# Minibinder variants against a Desulfovibrionaceae calcineurin-like phosphoesterase domain-containing protein

Target sequence: MAENILKWIALGDIHQSLSFVSIIPEIKKADGVIITGDITNHSPQGAVEKVWGVIHDQNPNILAQIGNMDRANVTDFLKSKEANLHLETRELAKGIKIMGVGYSIPTPFGTPSEVSDEQLGQWLEETYAKIGDYDQLILAVHDSPYNTKLDVISNGQHVGSRSVRNFIEKVQPDIVVSGHIHESSGEDIIGKSRIFNPGMASGGGYVLITLQDGKLEAALKGN

Starting binder, 87 residues: SLSDEEVLEILKKILSILEEAISYVESYIREYGKVSDELREEAKELFWTLIDIVMELDINEGNPEIARVYDEVMEAFMKLLDLGYIN

The predicted pose of the binder on its target:
Amino acid sequence: MAENILKWIALGDIHQSLSFVSIIPEIKKADGVIITGDITNHSPQGAVEKVWGVIHDQNPNILAQIGNMDRANVTDFLKSKEANLHLETRELAKGIKIMGVGYSIPTPFGTPSEVSDEQLGQWLEETYAKIGDYDQLILAVHDSPYNTKLDVISNGQHVGSRSVRNFIEKVQPDIVVSGHIHESSGEDIIGKSRIFNPGMASGGGYVLITLQDGKLEAALKGN
Amino acid sequence: SLSDEEVLEILKKILSILEEAISYVESYIREYGKVSDELREEAKELFWTLIDIVMELDINEGNPEIARVYDEVMEAFMKLLDLGYIN
């Protein structure tokens, strides 16, 4: 008998670039797509609808959240599609849950969707309080965990969220997909949690998440 | 509406401006070890002015050169923002 394997593609930092759909053919083959944030740059009129439409044409099963470069009304759009992940939980398969938190902590230029690190931490805790029972957990969080390979800028400084790091240390999600710090695409580990930043979607980077025989696996794909 | 050639010319000009700004900020960091509050504010103003212009353009991503230059412009925007962290 053929074994039933479920696959999800996690990506983000789209920034209104649509080239990724042609260079990531796996989107069409996946059981779902998880978008970690930064769908738009400042959310000009019609922008989220256009990006949504292009992705939806490839795969109708989308869960998405905003990043820091998206205006807050993008969450309303995603809710209207029953696709919002920000501050929500979903069951992807029996015993496999996902939770999401968008936004970022403050950046030096003040982007539309920033909150204090304390607020980001509170959102993580509040969202997790709703999770219920699960066997394995995926965390989609736009901001990168502090002091990893995923939050380093060019001078070696770490700019990620301490609250994201602390949450991962405490809760130990099986897989974490993040973004935000484009120069630091890659993967890292906090305890048993495997943590991924696929970089900008236009670069072809994504995380392949598979479920086979009740076990989640993840791999960083593309560049 | 603008032609693909006109859009490409605008993107290349914006990329050149961003590259000059990045070079200036990097030279400033080399000399002073940080980005001053005044320089950070100037970079912020430039960032938002230019990115809003780019976001109003009708980007034909089916044109490979436009797609490539657009991606370079976005990378430059994010580099400029990242330099703003250095204090």
């Amino acid at each position: 008998m053929a074994e039933n394997i479920l696959k999800w593609i996690a990506l983000g930092d789209i920034h209104q670039s649509l080239s990724f759909v042609s260079i990531i053919p796996e989107i069409k083959k996946a059981d779902g797509v998880i978008i970690t944030g930064d769908i738009t740059n400042h959310s000009p009129q019609g922008a989220v609808e256009k990006v949504w439409g292009v992705i939806h044409d490839q795969n109708p099963n989308i869960l998405a959240q905003i990043g820091n470069m998206d205006r807050a009304n993008v969450t309303d759009f995603l809710k209207s599609k029953e696709a919002n992940l920000h501050l929500e939980t979903r069951e992807l398969a029996k015993g496999i849950k996902i939770m999401g938190v968008g936004y970022s902590i403050p950046t030096p230029f003040g982007t539309p969707s920033e909150v204090s690190d304390e607020q980001l931490g509170q959102w993580l805790e509040e969202t997790y309080a709703k999770i219920g029972d699960y066997d394995q957990l995926i965390l989609a969080v736009h901001d990168s965990p502090y002091n990893t390979k995923l939050d380093v800028i060019s001078n070696g400084q770490h700019v990620g969220s301490r609250s994201v790091r602390n949450f991962i240390e405490k809760v130990q999600p099986d897989i974490v997909v993040s973004g935000h710090i484009h120069e630091s695409s890659g993967e890292d580990i906090i305890g048993k949690s495997r943590i991924f930043n696929p970089g900008m979607a236009s670069g072809g980077g994504y995380v392949l998440i598979t479920l086979q025989d009740g076990k989640l696996e993840a791999a960083l794909k593309g560049n | 509406s603008l032609s693909d050639e006109e859009v490409l010319e605008i993107l290349k000009k914006i990329l050149s401006i961003l590259e000059e700004a990045i070079s200036y900020v990097e030279s400033y960091i080399r000399e002073y070890g940080k980005v001053s509050d005044e320089l950070r504010e100037e970079a912020k103003e430039l960032f938002w002015t230019l990115i809003d212009i780019v976001m109003e353009l009708d980007i034909n991503e089916g044109n490979p050169e436009i797609a490539r230059v657009y991606d370079e412009v976005m990378e430059a925007f994010m580099k400029l923002l990242d330099l703003g962290y250095i204090n």

The site consists mostly of target loops. Binder helix 2 lies against target Asn41, His42, Met69 and Phe109. Helix 3 also meets target Phe109 and extends over His15, His182 and the loop around Ile153, while a binder loop reaches target Ser17 to Ser19.

All structures and binding effects described here come from a prediction model, not from experiments. Each mutant is built on the current lead, the best design so far, and compared with it. Swapped residues always belong to the binder, and their contact partners to the target.

## The Ser17 edge

The first mutant combines Glu61Gln and Asp71Trp. Glu61, in the loop, hydrogen-bonds to Ser17 and the backbone of Leu18 and Ser19; Asp71, on helix 3, only grazes Ser17, Ser19 and Ser202. Predicted affinity is higher, and both swaps carry forward into the current lead. Gln61 bonds to the backbone of Gln16 and Leu18, while Trp71 lies against Ser202 and Gly203 and hydrogen-bonds to the serine. Covering more surface or shedding two negative charges may help, but neither swap is tested alone.

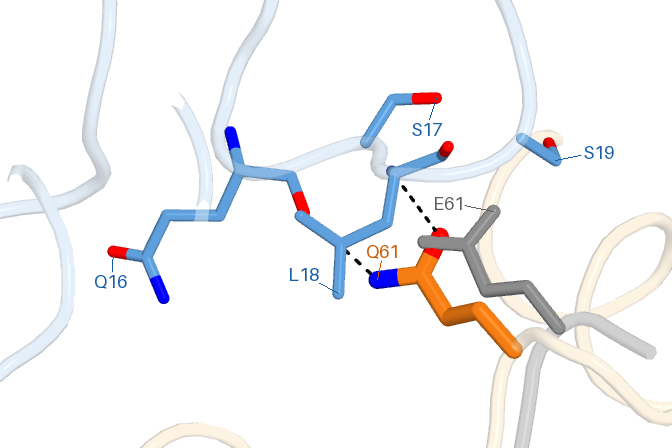
Glu61Gln beside target Gln16 to Ser19, with the old side chain gray, the new one orange and target residues blue. Only one of the repeated predictions is pictured each time, with dashes for its possible hydrogen bonds; the discussion ignores those that don't recur across predictions.

## The Phe109 and Ile153 loops

Leu80Ser and Tyr85Phe alter helix 3, where Leu80 touches Phe109 and Tyr85 rests against Thr107, Pro108, Ile153 and Val159. This mutant ranks far lower. The model cannot place the binder reliably, so there are no contacts to explain the drop. Chemically, the pair gives up a hydrophobic side chain and the tyrosine hydroxyl, and either could matter.

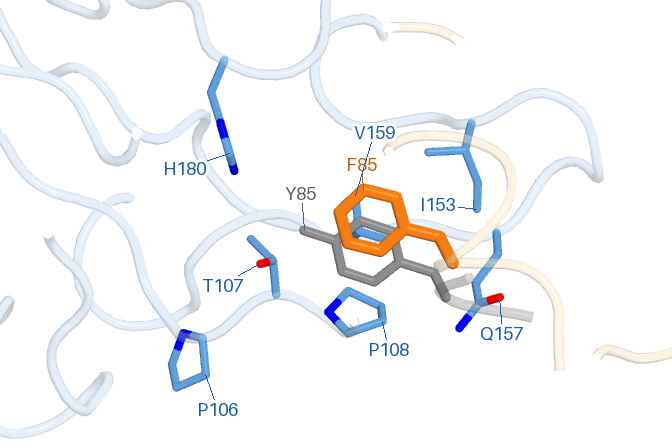
Tyr85Phe with target Thr107, Pro108, Ile153 and Val159.

Next, Phe47Lys accompanies Met74Leu. Phe47 on helix 2 contacts Met69 and Phe109, and Met74 on helix 3 contacts His15 and Met200. The pair comes out far behind in the prediction. Lys47 keeps Phe109 and hydrogen-bonds to His42 and the Gly110 backbone, while Leu74 shifts to Gln16 and Asn41. Binder positions 47 and 48 both lose target Met69, suggesting that the new polar bonds are a poor substitute for hydrophobic packing.

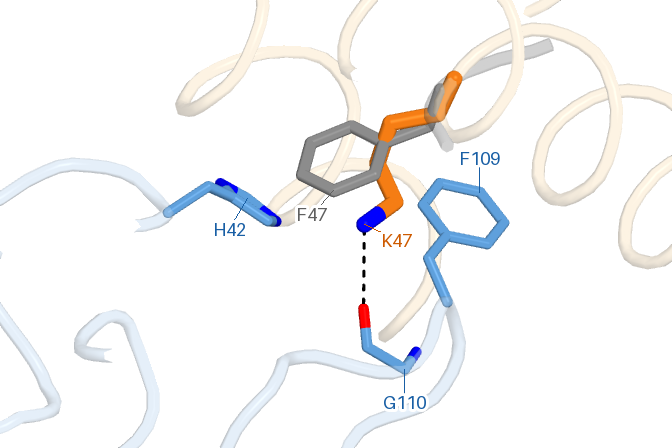
Phe47Lys near target His42, Phe109 and Gly110, with the old binder overlaid on the new pose.

Arg40Lys and Leu81Ser replace a helix 2 arginine that skims Pro108 and Phe109 and a helix 3 leucine that leans on Phe109. Together they are expected to hurt. Lys40 settles against Pro108 and Ser81 still reaches Phe109, but binder Tyr85 loses target Thr107. A small, polar serine probably covers the aromatic ring less well than leucine.

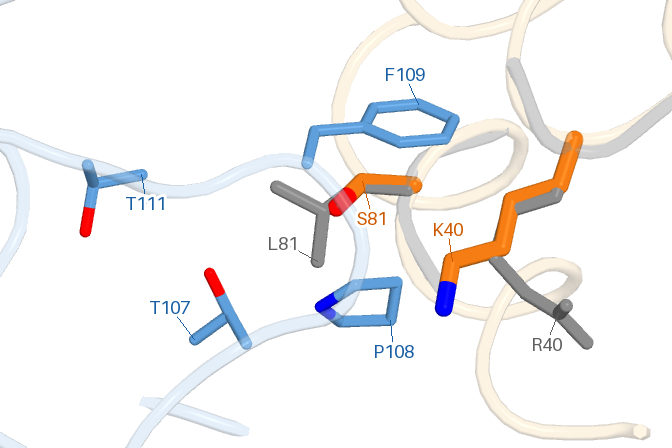
Leu81Ser and Arg40Lys around target Thr107, Pro108, Phe109 and Thr111.

Phe47Asn with Tyr85Ile changes two aromatics, one against Met69 and Phe109, the other bridging the Pro108 and Ile153 loops. Predicted affinity is much lower, and no dependable bound arrangement emerges. The broad rings may help seat the two helices, although their contributions cannot be separated here.

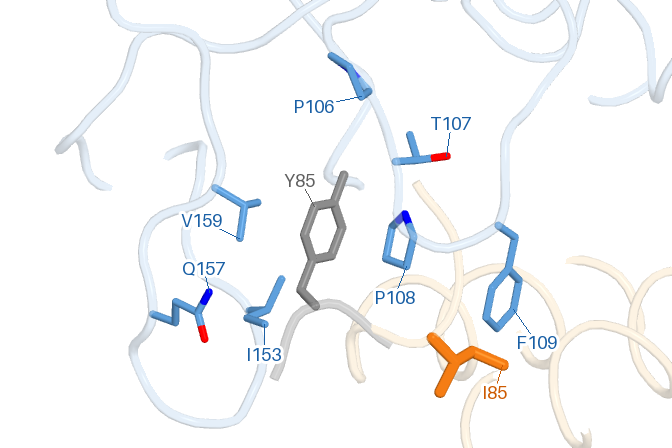
Tyr85Ile overlaid on the earlier design's pose, near target Pro108, Phe109, Ile153 and Val159.

Another mutant carries Lys44Leu and Asp82Glu. Lys44 on helix 2 lies along Phe109; Asp82 on helix 3 touches Ile153 and sits near the similarly charged Glu183. It ranks below the current lead. Both new residues keep those neighbors, and Glu82 adds a hydrogen bond to the His182 backbone. The contacts offer no clear reason for the decline.

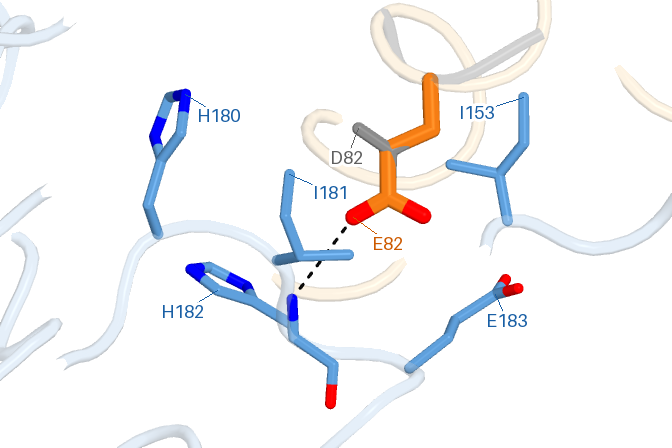
Asp82Glu beside target Ile153 and His180 to Glu183.

## Around His42 and His15

Trp48Asn is paired with Glu75Lys. Trp48 on helix 2 touches His42, Met69 and Thr111 and hydrogen-bonds to the Phe109 backbone, while Glu75 on helix 3 meets Met200. The prediction puts this mutant behind. Asn48 retains only a glancing contact with His42, as does Lys75 with Met200. Asparagine is probably too short to reproduce the combined packing and hydrogen bonding of the indole.

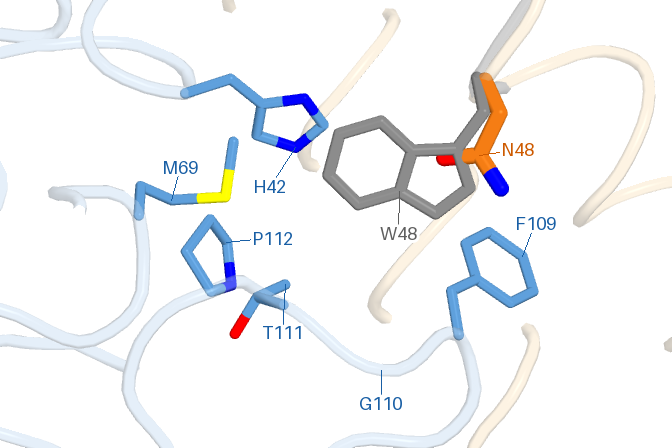
Trp48Asn among target His42, Met69, Phe109 and Thr111.

Lys44Gln and Tyr70Leu change the lysine beside Phe109 and a helix 3 tyrosine that bonds to the His15 backbone and rests on Gln16. The result ranks far lower. Gln44 keeps Phe109 and adds a bond to its backbone, but Leu70 makes no lasting contact. Losing the tyrosine's reach and hydroxyl is a plausible cause, though the swap at 44 may contribute.

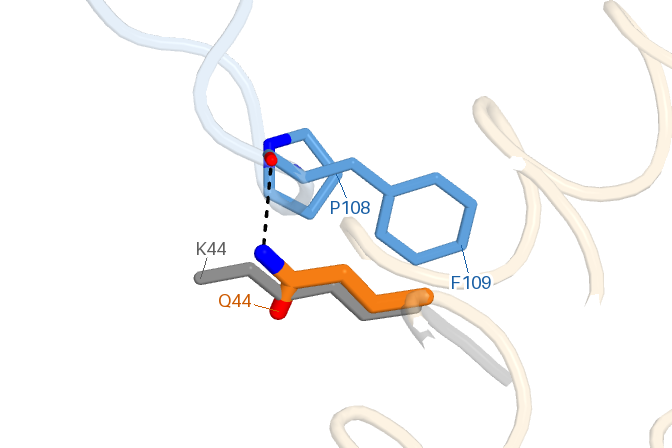
Lys44Gln next to target Pro108 and Phe109.

Met55Arg and Ala67Glu replace a helix 2 methionine touching Asn41 and Pro44 and a helix 3 alanine just within reach of Ser19. Predicted affinity is about the same, so the current lead stays. Arg55 keeps both contacts and adds hydrogen bonds with Gln16 and His42, and Glu67 meets Ser19. These gains may be offset by repulsion between binder Arg55 and target Arg71, and by contacts lost at binder Tyr70 and Tyr85.

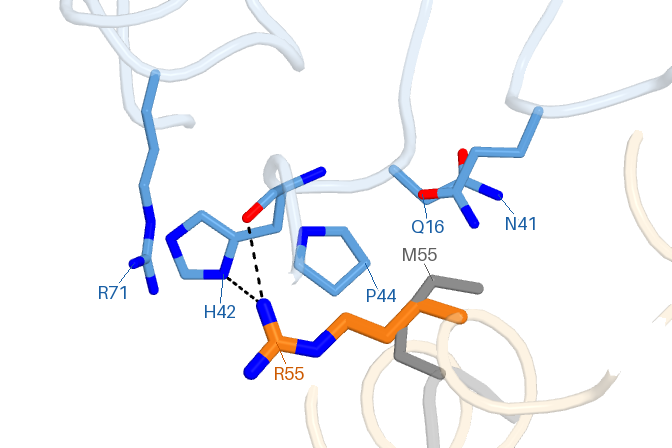
Met55Arg with target Gln16, Asn41, His42, Pro44 and Arg71.

## The Thr107 to Thr111 stretch and its neighbors

Leu81Tyr and Tyr85Lys alter the leucine on Phe109 and the tyrosine spanning Thr107, Pro108, Ile153 and Val159. They are expected to hurt considerably. Tyr81 hydrogen-bonds to Asn68 and Thr107 and touches Phe109 and Thr111, while Lys85 gives up Ile153. The larger ring may fit awkwardly despite its bonds, and lysine brings a charge to a largely nonpolar patch.

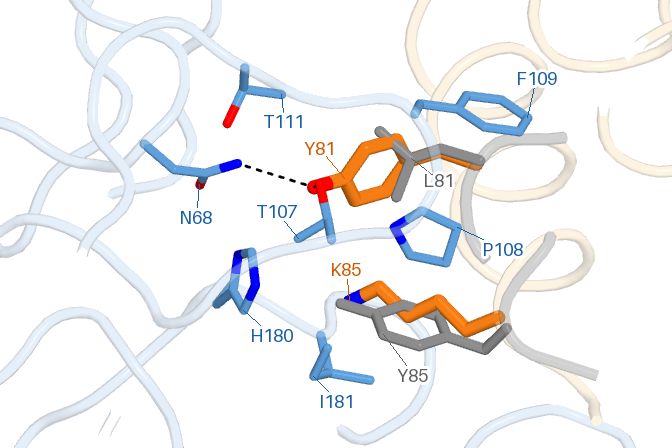
Tyr85Lys and Leu81Tyr near target Asn68, Thr107, Pro108, Phe109 and Thr111.

On helix 2, Arg40Leu joins Phe47Ala. Arg40 brushes Pro108 and Phe109, whereas Phe47 sits against Met69 and Phe109. Predicted affinity is lower. Both new side chains touch Phe109, and binder Phe77 now reaches target Met69 and Phe109, but binder Trp48 loses its bond to the target backbone. Nearby hydrophobic groups seem to compensate only partly for the missing ring.

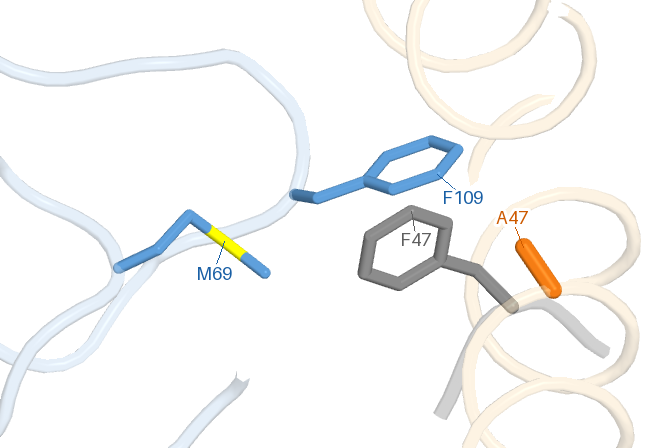
Phe47Ala facing target Met69 and Phe109.

Met74Ile with Leu81Tyr changes the methionine on His15 and Met200 and the leucine on Phe109. This mutant falls far behind in the prediction. Tyr81 again bonds to Asn68 and Thr107, but Ile74 only skims His15 and Asn41. Binder Tyr70 loses target His15 and Gln16, and binder Leu80 loses target Phe109, suggesting that helix 3 sits less well along its length.

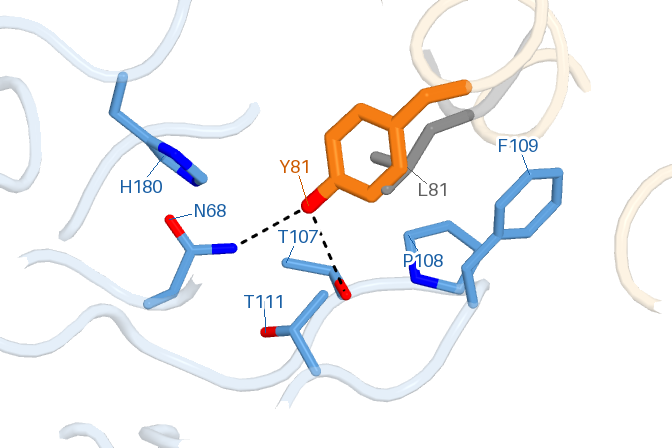
Leu81Tyr with target Asn68, Thr107, Phe109 and Thr111.

Met78Trp comes with Tyr85Phe. Met78 on helix 3 contacts His15 and His182, and Tyr85 bridges the Pro108 and Ile153 loops. The pair ranks much lower. Trp78 adds Asn41, Met69 and Met200, and Phe85 keeps the tyrosine's packing partners. However, the salt bridge from binder Lys79 to target Glu183 disappears, along with contacts at binder Met74 and Ile86. The indole may displace its neighbors, though the missing hydroxyl at 85 could also matter.

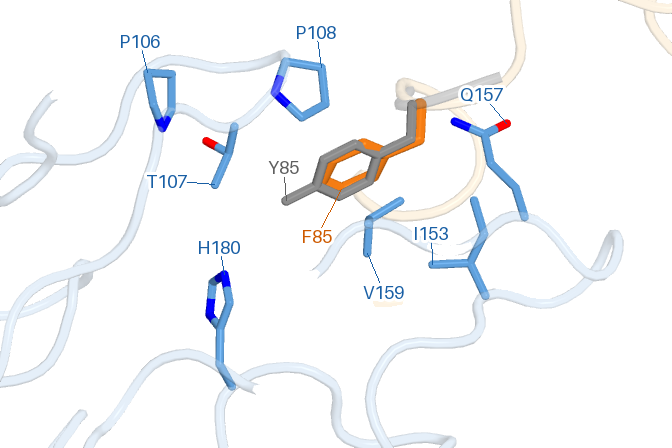
Tyr85Phe amid target Thr107, Pro108, Ile153, Gln157 and Val159.

Phe47Asn and Glu75Lys replace the ring beside Met69 and Phe109 and the glutamate beside Met200. Predicted affinity drops sharply. Asn47 holds only Phe109, Lys75 has no stable partner, and binder Lys79 loses its salt bridge. The result fits a preference for an aromatic at 47, but a new positive charge one turn from binder Lys79 may share the responsibility.

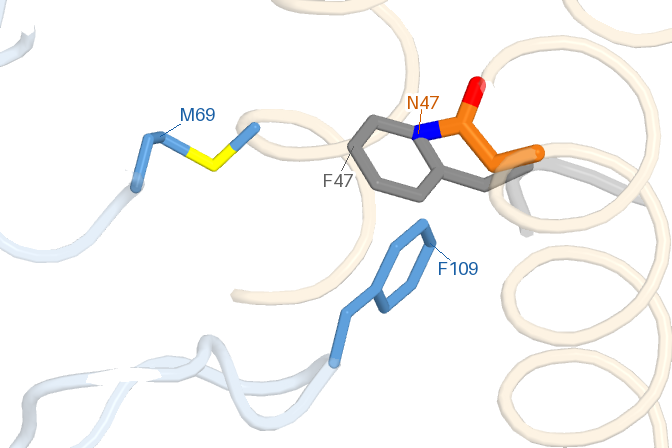
Phe47Asn beside target Met69 and Phe109.

Leu80Ile and Leu81Tyr change adjacent leucines that both contact Phe109. The mutant ranks far below the current lead. Ile80 scarcely reaches the ring, and although Tyr81 bonds to Asn68 and Thr107, binder Met74 and Asp82 lose target His15 and Ile153, respectively. Every mutant containing Tyr81 ranks far lower, which suggests that its bulk outweighs its hydrogen bonds, though it is never tested alone.

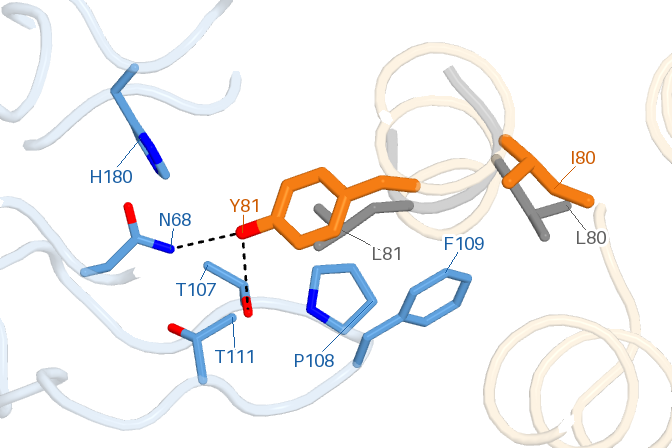
Leu81Tyr and Leu80Ile around target Asn68, Thr107, Phe109 and Thr111.

## Across the site, from Asn41 to His182

Met55Phe is combined with Ile86Leu. Met55 lies against Asn41 and Pro44, and Ile86, in the binder's tail, against Ile153 and Asn155. The swaps are expected to hurt substantially. Phe55 only grazes Pro44, Leu86 only grazes Asn155 and Gln157, and binder Trp48 and Lys79 lose their hydrogen bond and salt bridge. Since the Arg55 mutant holds level in the prediction, this position may suit a flexible chain better than a rigid ring.

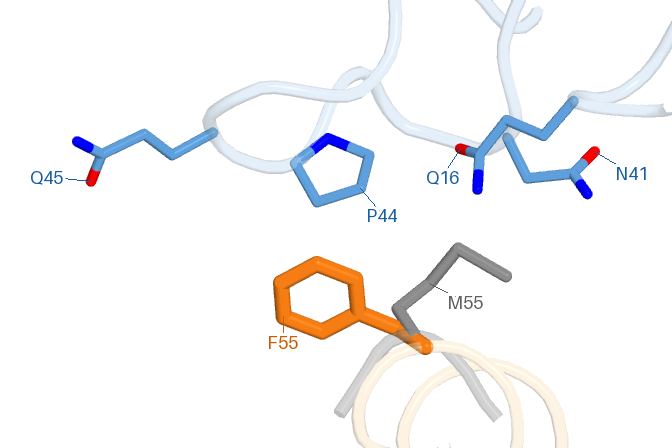
Met55Phe near target Gln16, Asn41, Pro44 and Gln45.

Tyr70Thr and Tyr85Val replace the tyrosine at His15 and Gln16 and the one between the Pro108 and Ile153 loops. The mutant comes out far behind in the prediction, and its placement on the target is uncertain. Short, beta-branched residues may fail to span these gaps, and they also tend to be less favorable in helices.

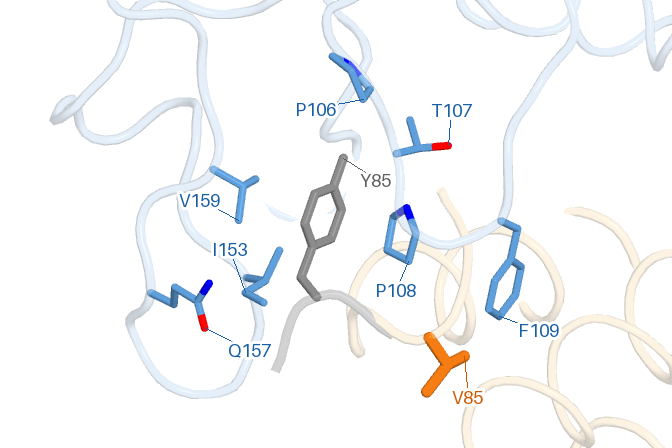
Tyr85Val overlaid on the earlier design's pose, with target Thr107, Pro108, Ile153 and Val159.

Glu75Gln and Met78Phe change the glutamate on Met200 and the methionine on His15 and His182. Predicted affinity is higher, and both swaps join the current lead. Phe78 keeps the two histidines and adds Met69, Gln75 only brushes Met200, and binder Tyr70 regains target Ser17. A phenyl ring may fill this space without the crowding suspected for tryptophan, although removing the charge at 75 could also help.

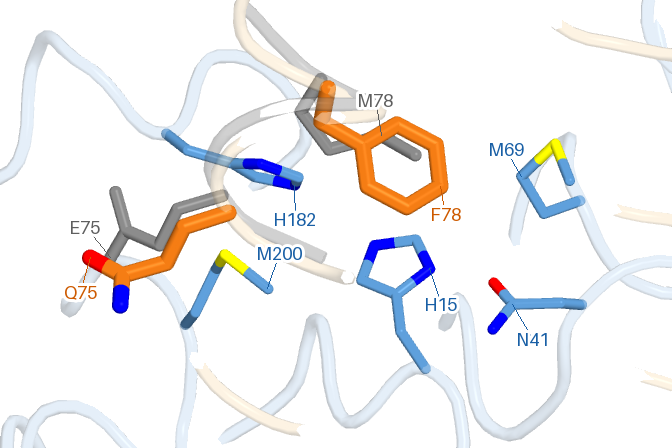
Met78Phe and Glu75Gln with target His15, Asn41, Met69, His182 and Met200.

## The whole interface

The best design overall carries Glu61Gln, Asp71Trp, Glu75Gln and Met78Phe. It ranks far higher than the start, and its interface is predicted with confidence.

Final sequence: SLSDEEVLEILKKILSILEEAISYVESYIREYGKVSDELREEAKELFWTLIDIVMELDINQGNPEIARVYWEVMQAFFKLLDLGYIN

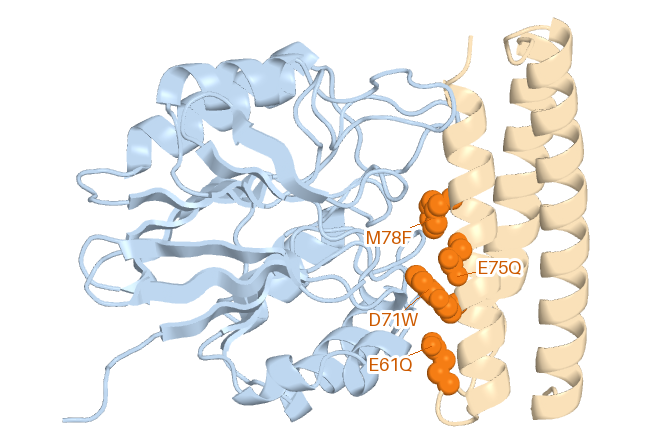
The final complex, with the target pale blue, the binder pale orange and side chains that differ from the start as orange spheres.

The predictions favor a largely hydrophobic enclosure for target Phe109, formed by binder Ala43, Lys44, Phe47, Leu80 and Leu81. Beside it, binder Trp48 covers target His42, Met69 and Thr111 and bonds to the Phe109 backbone. Tyrosine is favored at binder position 70, which bonds to the target His15 backbone, and at 85, which bridges the target's Pro108 and Ile153 loops.

Along helix 3, the preferred combination has tryptophan at 71 over target Ser202 and Gly203, methionine at 74, neutral glutamine at 75 and phenylalanine at 78 against target His15, Met69 and His182. It also retains the salt bridge from binder Lys79 to target Glu183. Elsewhere in the binder, the predictions favor a long, flexible chain at 55, glutamine at 61 for bonding to the target backbone, and isoleucine at 86.

Because the swaps come in pairs, each positional preference is an inference. With that limit, the predictions argue against removing the binder's aromatics at 47, 48, 70 and 85, placing serine at 80 or 81 or lysine at 75, and introducing Phe55, Trp78 or Tyr81. They favor keeping the existing packing intact over adding hydrogen bonds at its expense.